# Side-chain swaps in a minibinder against a bacterial NUDIX protein

A tryptophan stands out from one helix of the site studied here, on a bacterial NUDIX domain-containing protein. Around it lie methionines and phenylalanines, and nearby runs the edge of a strand bearing charged side chains. The binder was a 66-residue miniprotein. None of its versions was made or assayed, so every structure and binding effect below is a prediction.

Target sequence: MGNSPDPQEEAAFVESRGFRPQLFVPAGGRSPRPHDAVAALLVHEDGSYIMQLRDSKPEIFYPGHWGCFGGAVDSGETAEDALRRELREEIQFDMTGATRFTRFDFDFSPLGYSKVYRVYFEVKVSDAAFRRFVLREGADVQAFRGDKLLVTRRVTPYDAFAVWMHMSRPQSLSNPLGL

Starting binder: MLDFELLKKIGKRGAAIYLNALSIIKYIDGFSKKDIIKGIQKLLKMLEDNDDDDDDDDDFFDRFRR

Predicted structure:
């Protein structure tokens, strides 16, 4: 039942957009509780991003989209410790190091929830480690070149942003955003 | 610097999805949300210059539904 919107409707849509809860609240009428979270930008040694296909369950954010491995930060847990625990639980990967990359702060107060953060760590993954992943959560795991990922797959908007930002890193060394 | 050439490949509708996500993200560590929004809006205006030539392909959202 898709529509074919014209460009002027798209531009008005983009410029008039306020908060859109359906981007973060799953279809099917369920409202998962947002939590402080951690996510891994898992970067394969060939430069690909290793992503999780999220289950099509109505009780999770963005069911059926690709996203980063990660999860909630428990009370009393650091973000890095949460990430280490989540990677062991989700893919049986023992993270030996991580580099903090960025943080998004979200305001879910229009939906009656608290403000939360999502911290991204870069985690480098050898091909040997990737081949030993055992997927314990999610419907699939695949490595993608970032440009193919972002063009050809449905990715959660926040993880797509993080990948886009990470792909842009090498160009910022000598060229400040002045452009 | 953010890779706006890649964002061109995603197209107008993908850029709209990113702007909607930015409506709830209050802060992005290490980047100016305002500058990201301006960059995407500038790209959308540049893409409008090409609408007269190839505006017939309007299956954008169908591509992202797979």
């Amino acid at each position: 039942m898709g529509n074919s919107p014209d460009p002027q409707e798209e531009a008005a849509f983009v410029e008039s957009r306020g908060f859109r809860p359906q981007l973060f609240v799953p279809a099917g009428g369920r409202s998962p509780r947002p939590h402080d979270a951690v996510a891994a930008l898992l970067v394969h040694e060939d430069g690909s991003y290793i992503m999780q296909l999220r289950d099509s369950k109505p009780e999770i954010f963005y069911p059926g989209h690709w996203g980063c491995f990660g999860g909630a930060v428990d009370s009393g847990e650091t973000a890095e410790d949460a990430l280490r625990r989540e990677l062991r639980e989700e893919i049986q990967f023992d993270m030996t190091g991580a580099t903090r990359f960025t943080r998004f702060d979200f305001d879910f107060s229009p939906l009656g929830y608290s403000k939360v953060y999502r911290v991204y760590f870069e985690v480098k993954v050898s091909d040997a480690a990737f081949r030993r992943f055992v997927l314990r959560e999610g419907a699939d795991v695949q490595a993608f070149r970032g440009d193919k990922l972002l063009v050809t797959r449905r990715v959660t908007p926040y993880d797509a942003f993080a990948v886009w930002m990470h792909m842009s890193r090498p160009q910022s060394l000598s060229n400040p955003l002045g452009l | 610097m953010l890779d706006f050439e890649l964002l061109k490949k995603i197209g107008k509708r993908g850029a709209a999805i990113y702007l909607n996500a930015l409506s709830i993200i209050k802060y992005i560590d290490g980047f100016s949300k305002k500058d990201i929004i301006k960059g995407i809006q500038k790209l959308l205006k540049m893409l409008e210059d090409n609408d007269d030539d190839d505006d017939d392909d309007d299956d954008f959202f169908d591509r992202f539904r797979r």

At the outset, the binder's L2, F4 and L7 gathered around that tryptophan, the target's W164. Binder residues 26 to 29 ran alongside the target's strand, making backbone hydrogen bonds to R103 and D105. Each round altered the best design so far and was judged against it.

## Round 1: I28→F

I28→F brought a predicted loss. The isoleucine had rested against the target's F104 and M165, whereas the variant could not be placed with confidence. A rigid aromatic ring may have been too bulky for that space.

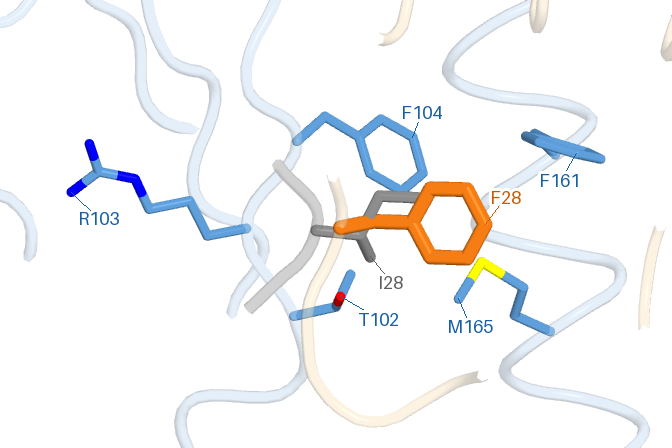
I28→F near the target's F104, F161 and M165, with the old side chain gray, the new one orange and target residues blue. Only one of the repeated predictions is pictured each time, with dashes for its possible hydrogen bonds; a bond that most other predictions lack is treated as absent in the text.

## Round 2: I25→L

The prediction for I25→L was a loss. Isoleucine had lain against the target's F104 and F106, and with leucine no reliable pose emerged. The two are equally large and similarly hydrophobic, so the position of the branch probably mattered.

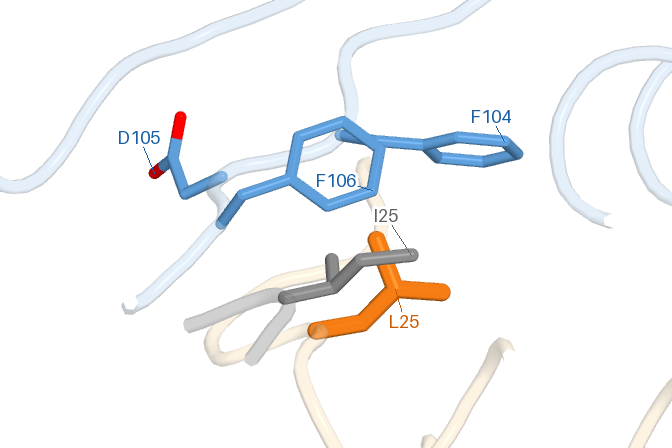
I25→L beside the target's F104, D105 and F106.

## Round 3: I25→V + D62→K

Together, I25→V + D62→K gave a predicted loss, and the binding mode became uncertain. Valine keeps isoleucine's branching but is a carbon shorter, perhaps too short to fit the target's F104 and F106. The binder's D62 had no stable contact, although its charge reversal could also have contributed.

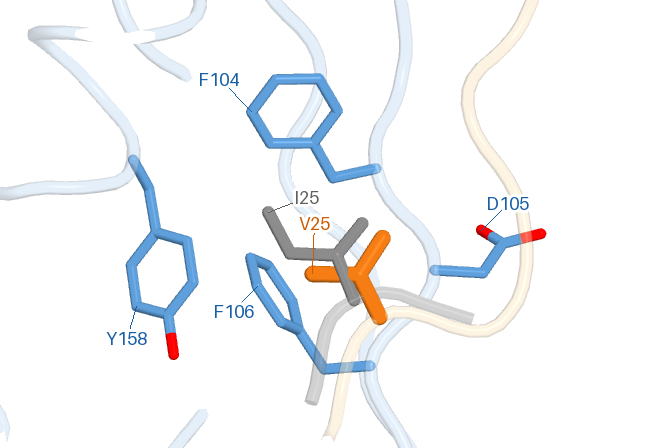
I25→V near the target's F104, F106 and Y158.

## Round 4: L2→T + F61→Y

A predicted loss followed L2→T + F61→Y. The binder's L2 had touched the target's W164, M165 and S168, and its F61 had touched the target's P5. Both swaps added a hydroxyl at a packing contact, but the variant had no dependable pose and their effects could not be separated.

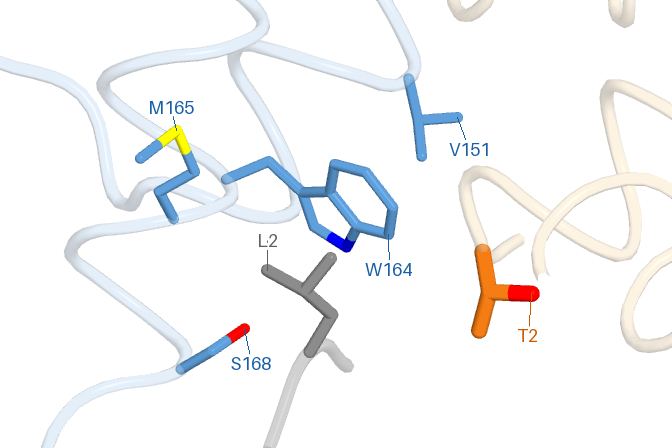
L2→T near the target's W164, M165 and S168, with the variant laid onto the earlier pose.

## Round 5: D29→K

D29→K registered as a predicted loss. The aspartate had formed a salt bridge with the target's R100 and backbone hydrogen bonds with T102 and R103. Lysine put a positive charge beside two arginines, and repulsion may explain why the variant found no convincing placement.

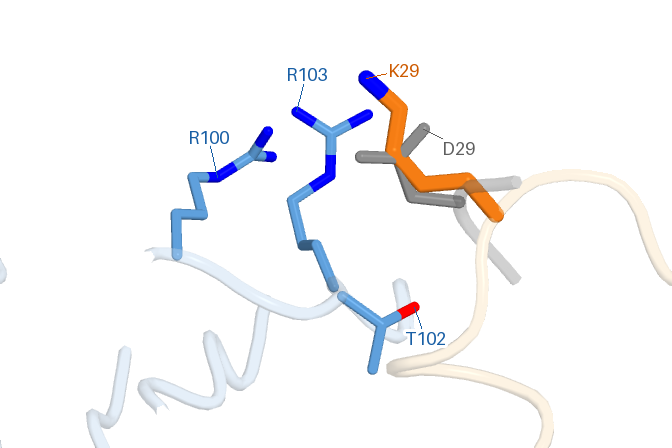
D29→K by the target's R100, T102 and R103, with the variant laid onto the earlier pose.

## Round 6: D29→E

D29→E produced a large predicted gain and was carried forward. Glutamate retained the salt bridge to the target's R100 and the backbone bonds, while adding packing against R100 and T102. Its extra methylene plausibly let the charges pair with the binder better seated. In the shifted pose, the binder's L6 reached the target's L150 and its K9 paired with the target's D147, although its I24 left the target's F19.

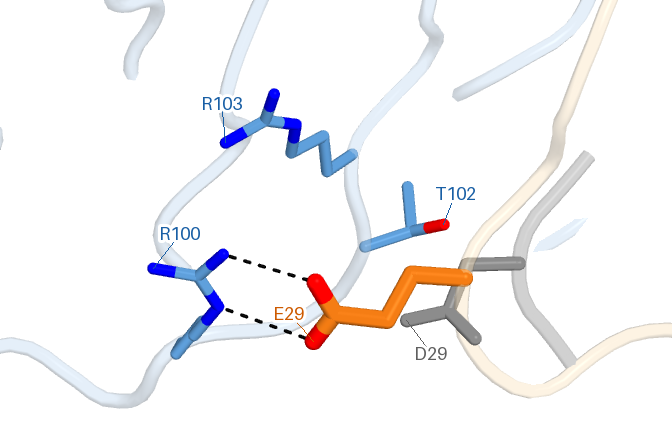
D29→E beside the target's R100, T102 and R103.

## Round 7: R63→Q

With R63→Q the predicted binding was essentially unchanged, and the swap was not kept. Neither side chain held a lasting contact with the target, consistent with a position that mattered little despite a shift in pose.

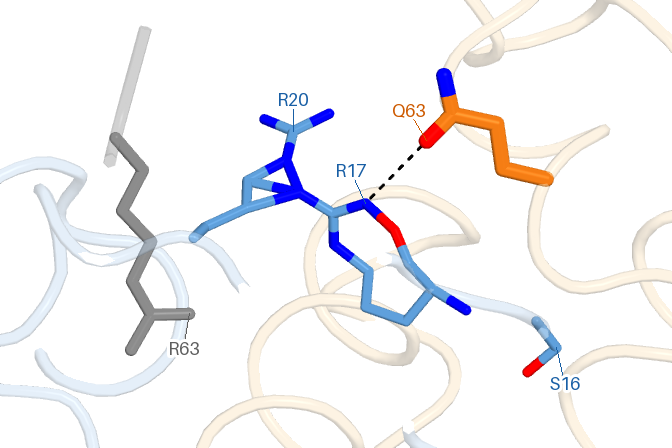
R63→Q and the target's S16, R17 and R20, with the old binder laid onto the new pose.

## Round 8: N20→I + A21→L

The pair N20→I + A21→L led to a large predicted loss. The binder's N20 had only grazed the target around F19, R20 and L23, and its A21 had just brushed the target's F24. No trustworthy pose remained. Larger hydrophobic side chains may have crowded this helix face, though neither swap could be blamed alone.

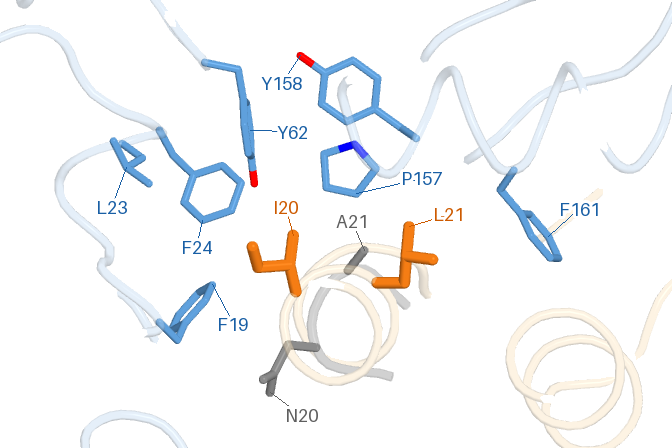
N20→I + A21→L among the target's L23, F24, P157 and F161.

## Round 9: S23→A

For S23→A, the result was a predicted loss. Serine had made no consistent contact, while alanine met the target's V14. The pose moved, however, and the binder's F31 parted from the target's F101. The new hydrophobic contact apparently did not compensate.

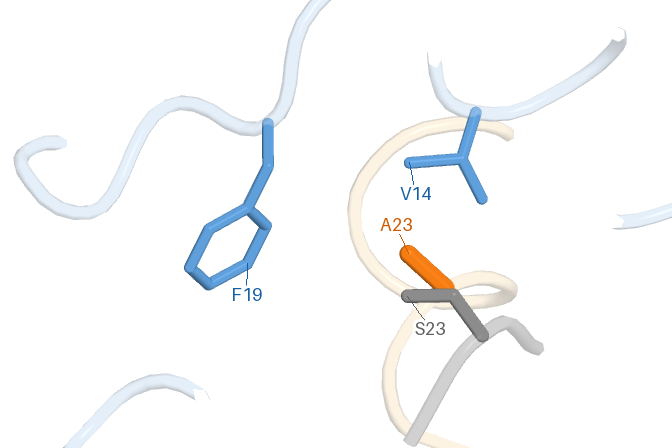
S23→A near the target's V14 and F19.

## Round 10: I28→V + R65→Q

I28→V + R65→Q incurred a large predicted loss. Valine still touched the target's F104 and M165 but missed F161, which isoleucine had reached. The binder's Q65 picked up the target's Q22, where arginine had been free, and the shifted binder lost contact with the target's L150 and F101. Taken with round 1, this suggested a space suited to isoleucine, although the valine swap was not isolated.

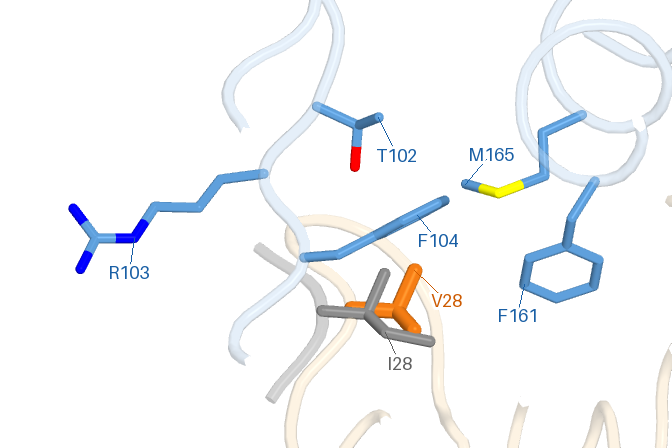
I28→V among the target's F104, F161 and M165.

## Round 11: K26→D + R66→Q

K26→D + R66→Q yielded a predicted gain, and both swaps were kept. The binder's K26 had sat near the target's like-charged K115. Aspartate removed that pairing, preserved the backbone bond to the target's D105 and packed against F106 and D107, though D107 was itself a like charge. Position 66 stayed off the target, making position 26 the likelier, but unproven, cause. As the pose shifted, the binder's Y18 gained the target's L150 and W164, while its K9 lost the salt bridge to the target's D147.

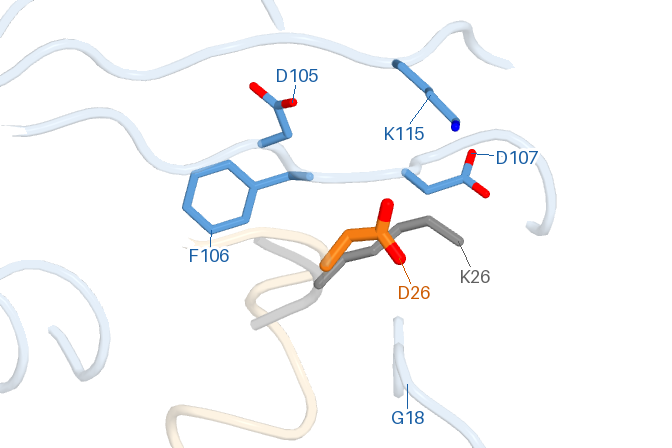
K26→D near the target's D105, D107 and K115, with the old binder laid onto the new pose.

## Round 12: N20→M

N20→M came out as a predicted loss. Methionine packed against the target's L23 and P157, where asparagine had made only glancing contacts, but the binder moved and its I36 left the target's F161. As in round 8, added bulk here may have disturbed packing elsewhere.

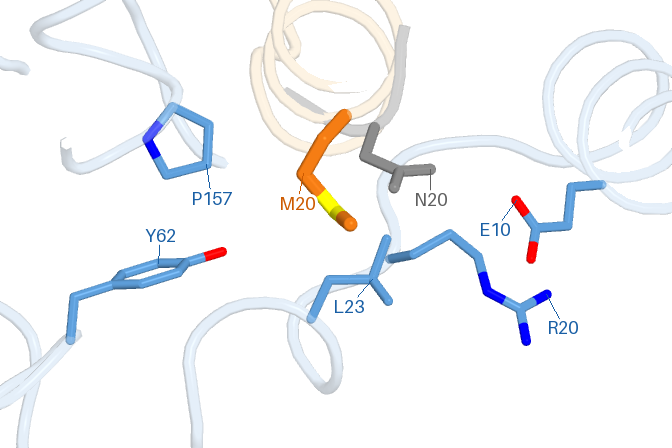
N20→M near the target's R20, L23 and P157.

## Round 13: S23→V + E29→L

A large predicted loss accompanied S23→V + E29→L, and the pose could no longer be assigned with confidence. The binder's S23 had by now formed a backbone hydrogen bond with the target's R20, and valine is a poorer fit for a helix. Leucine could not replace glutamate's salt bridge to the target's R100. Earlier rounds gave reason to suspect both swaps.

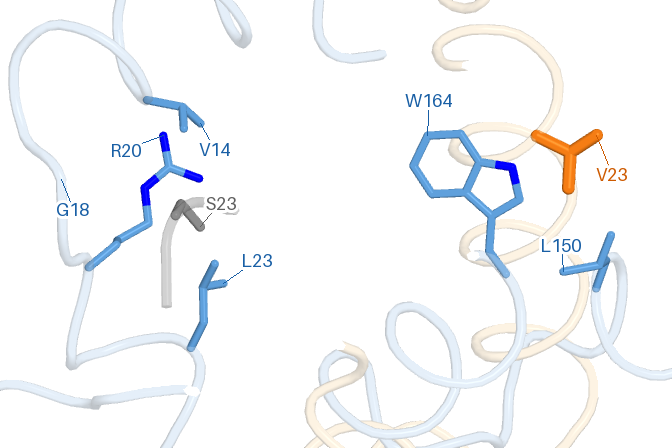
S23→V near the target's V14, R20 and L23, with the variant laid onto the earlier pose.

## Round 14: R13→F

R13→F caused a large predicted loss. The arginine had been close to the target's R153, so removing its charge might have seemed helpful. Yet phenylalanine found no steady partner, and in the altered pose the binder's I10 and Y18 lost the target's V151 and L150, respectively. The contacts did not reveal why it moved.

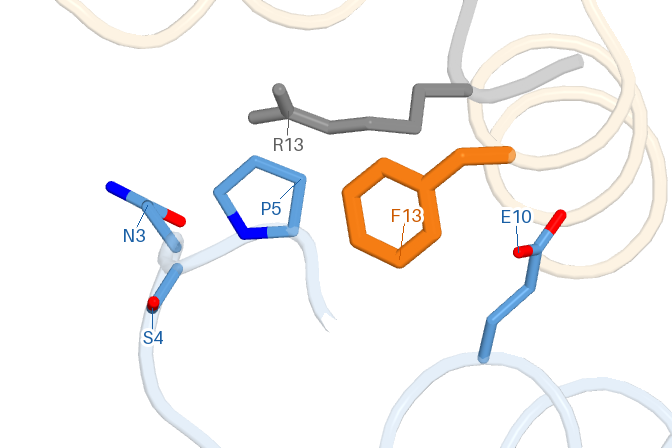
R13→F and the target's P5 and E10, with the old binder laid onto the new pose.

## Round 15: R13→H

R13→H was a predicted loss. Histidine left the target's R153 behind and hydrogen-bonded to the target's E10, but the binder's Y18, A21 and I25 lost the target's L150, F161 and Y158, respectively. With both rings, the pose changed and hydrophobic contacts were lost, hinting that the long, flexible arginine suited the existing arrangement better.

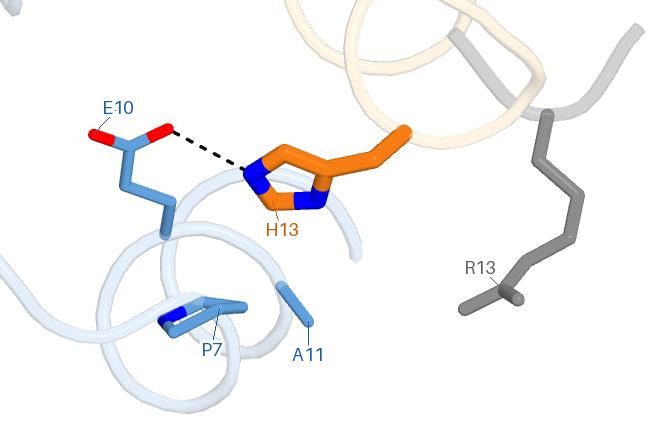
R13→H by the target's P7, E10 and A11, with the old binder laid onto the new pose.

## Round 16: Y18→L

Y18→L delivered a predicted gain and was retained. Tyrosine had hydrogen-bonded to the backbone of the target's L150 and touched L150, A160, F161 and W164. Leucine kept only F161 and W164. The pose held, while the binder's R13 and I17 settled against the target's V151 and its I10 moved from V151 to D147. The smaller side chain may have let the helix nestle closer, outweighing the lost hydrogen bond.

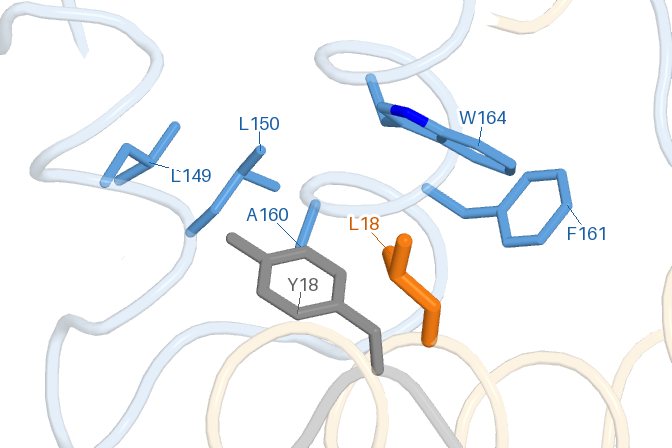
Y18→L among the target's L150, A160, F161 and W164.

## Round 17: A21→V

The swap A21→V resulted in a predicted loss. Alanine had fitted against the target's P157 and F161, whereas valine kept only P157. The binder shifted, gaining a backbone bond to the target's D107 but losing contacts of its D3, I10 and R13. Crowding seemed a plausible cause, as it had with leucine in round 8.

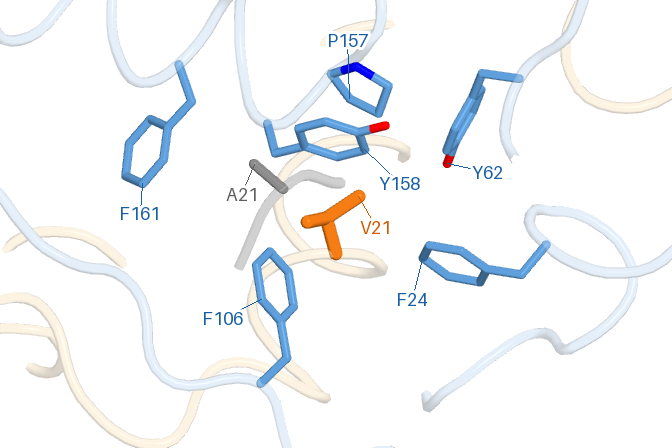
A21→V near the target's P157, Y158 and F161.

## The resulting design

The best design overall came from round 16 and carried Y18→L + K26→D + D29→E + R66→Q. It showed a large predicted gain over the start and had a confidently modelled interface, in which the binder's D26 formed a salt bridge with the target's K115.

Final binder: MLDFELLKKIGKRGAAILLNALSIIDYIEGFSKKDIIKGIQKLLKMLEDNDDDDDDDDDFFDRFRQ

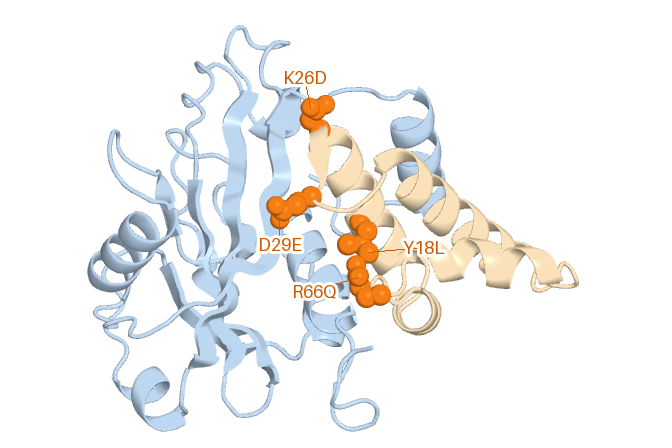
The final complex, with the target pale blue, the binder pale orange and side chains that differ from the start as orange spheres.

## What the target wants from a binder

The predictions favored closely fitted hydrophobic packing beside a paired strand. The target's W164 was covered by the binder's L2, F4, L7 and L18, with leucine preferred to tyrosine at 18. The target's F104, F106 and F161 were best served by isoleucines at binder positions 25 and 28 and a small alanine at 21. Along the strand, the models favored backbone pairing with the target's R103 and D105, glutamate at binder position 29 facing R100, and probably aspartate at 26 near K115.

The predictions argued against a positive or uncharged residue at binder position 29, rings at 13 or 28, extra bulk at 20 or 21, and replacing the serine at 23 with a nonpolar residue. Several swaps made a new local contact and still gave a predicted loss, so a side chain was best judged by how the whole binder sat afterwards.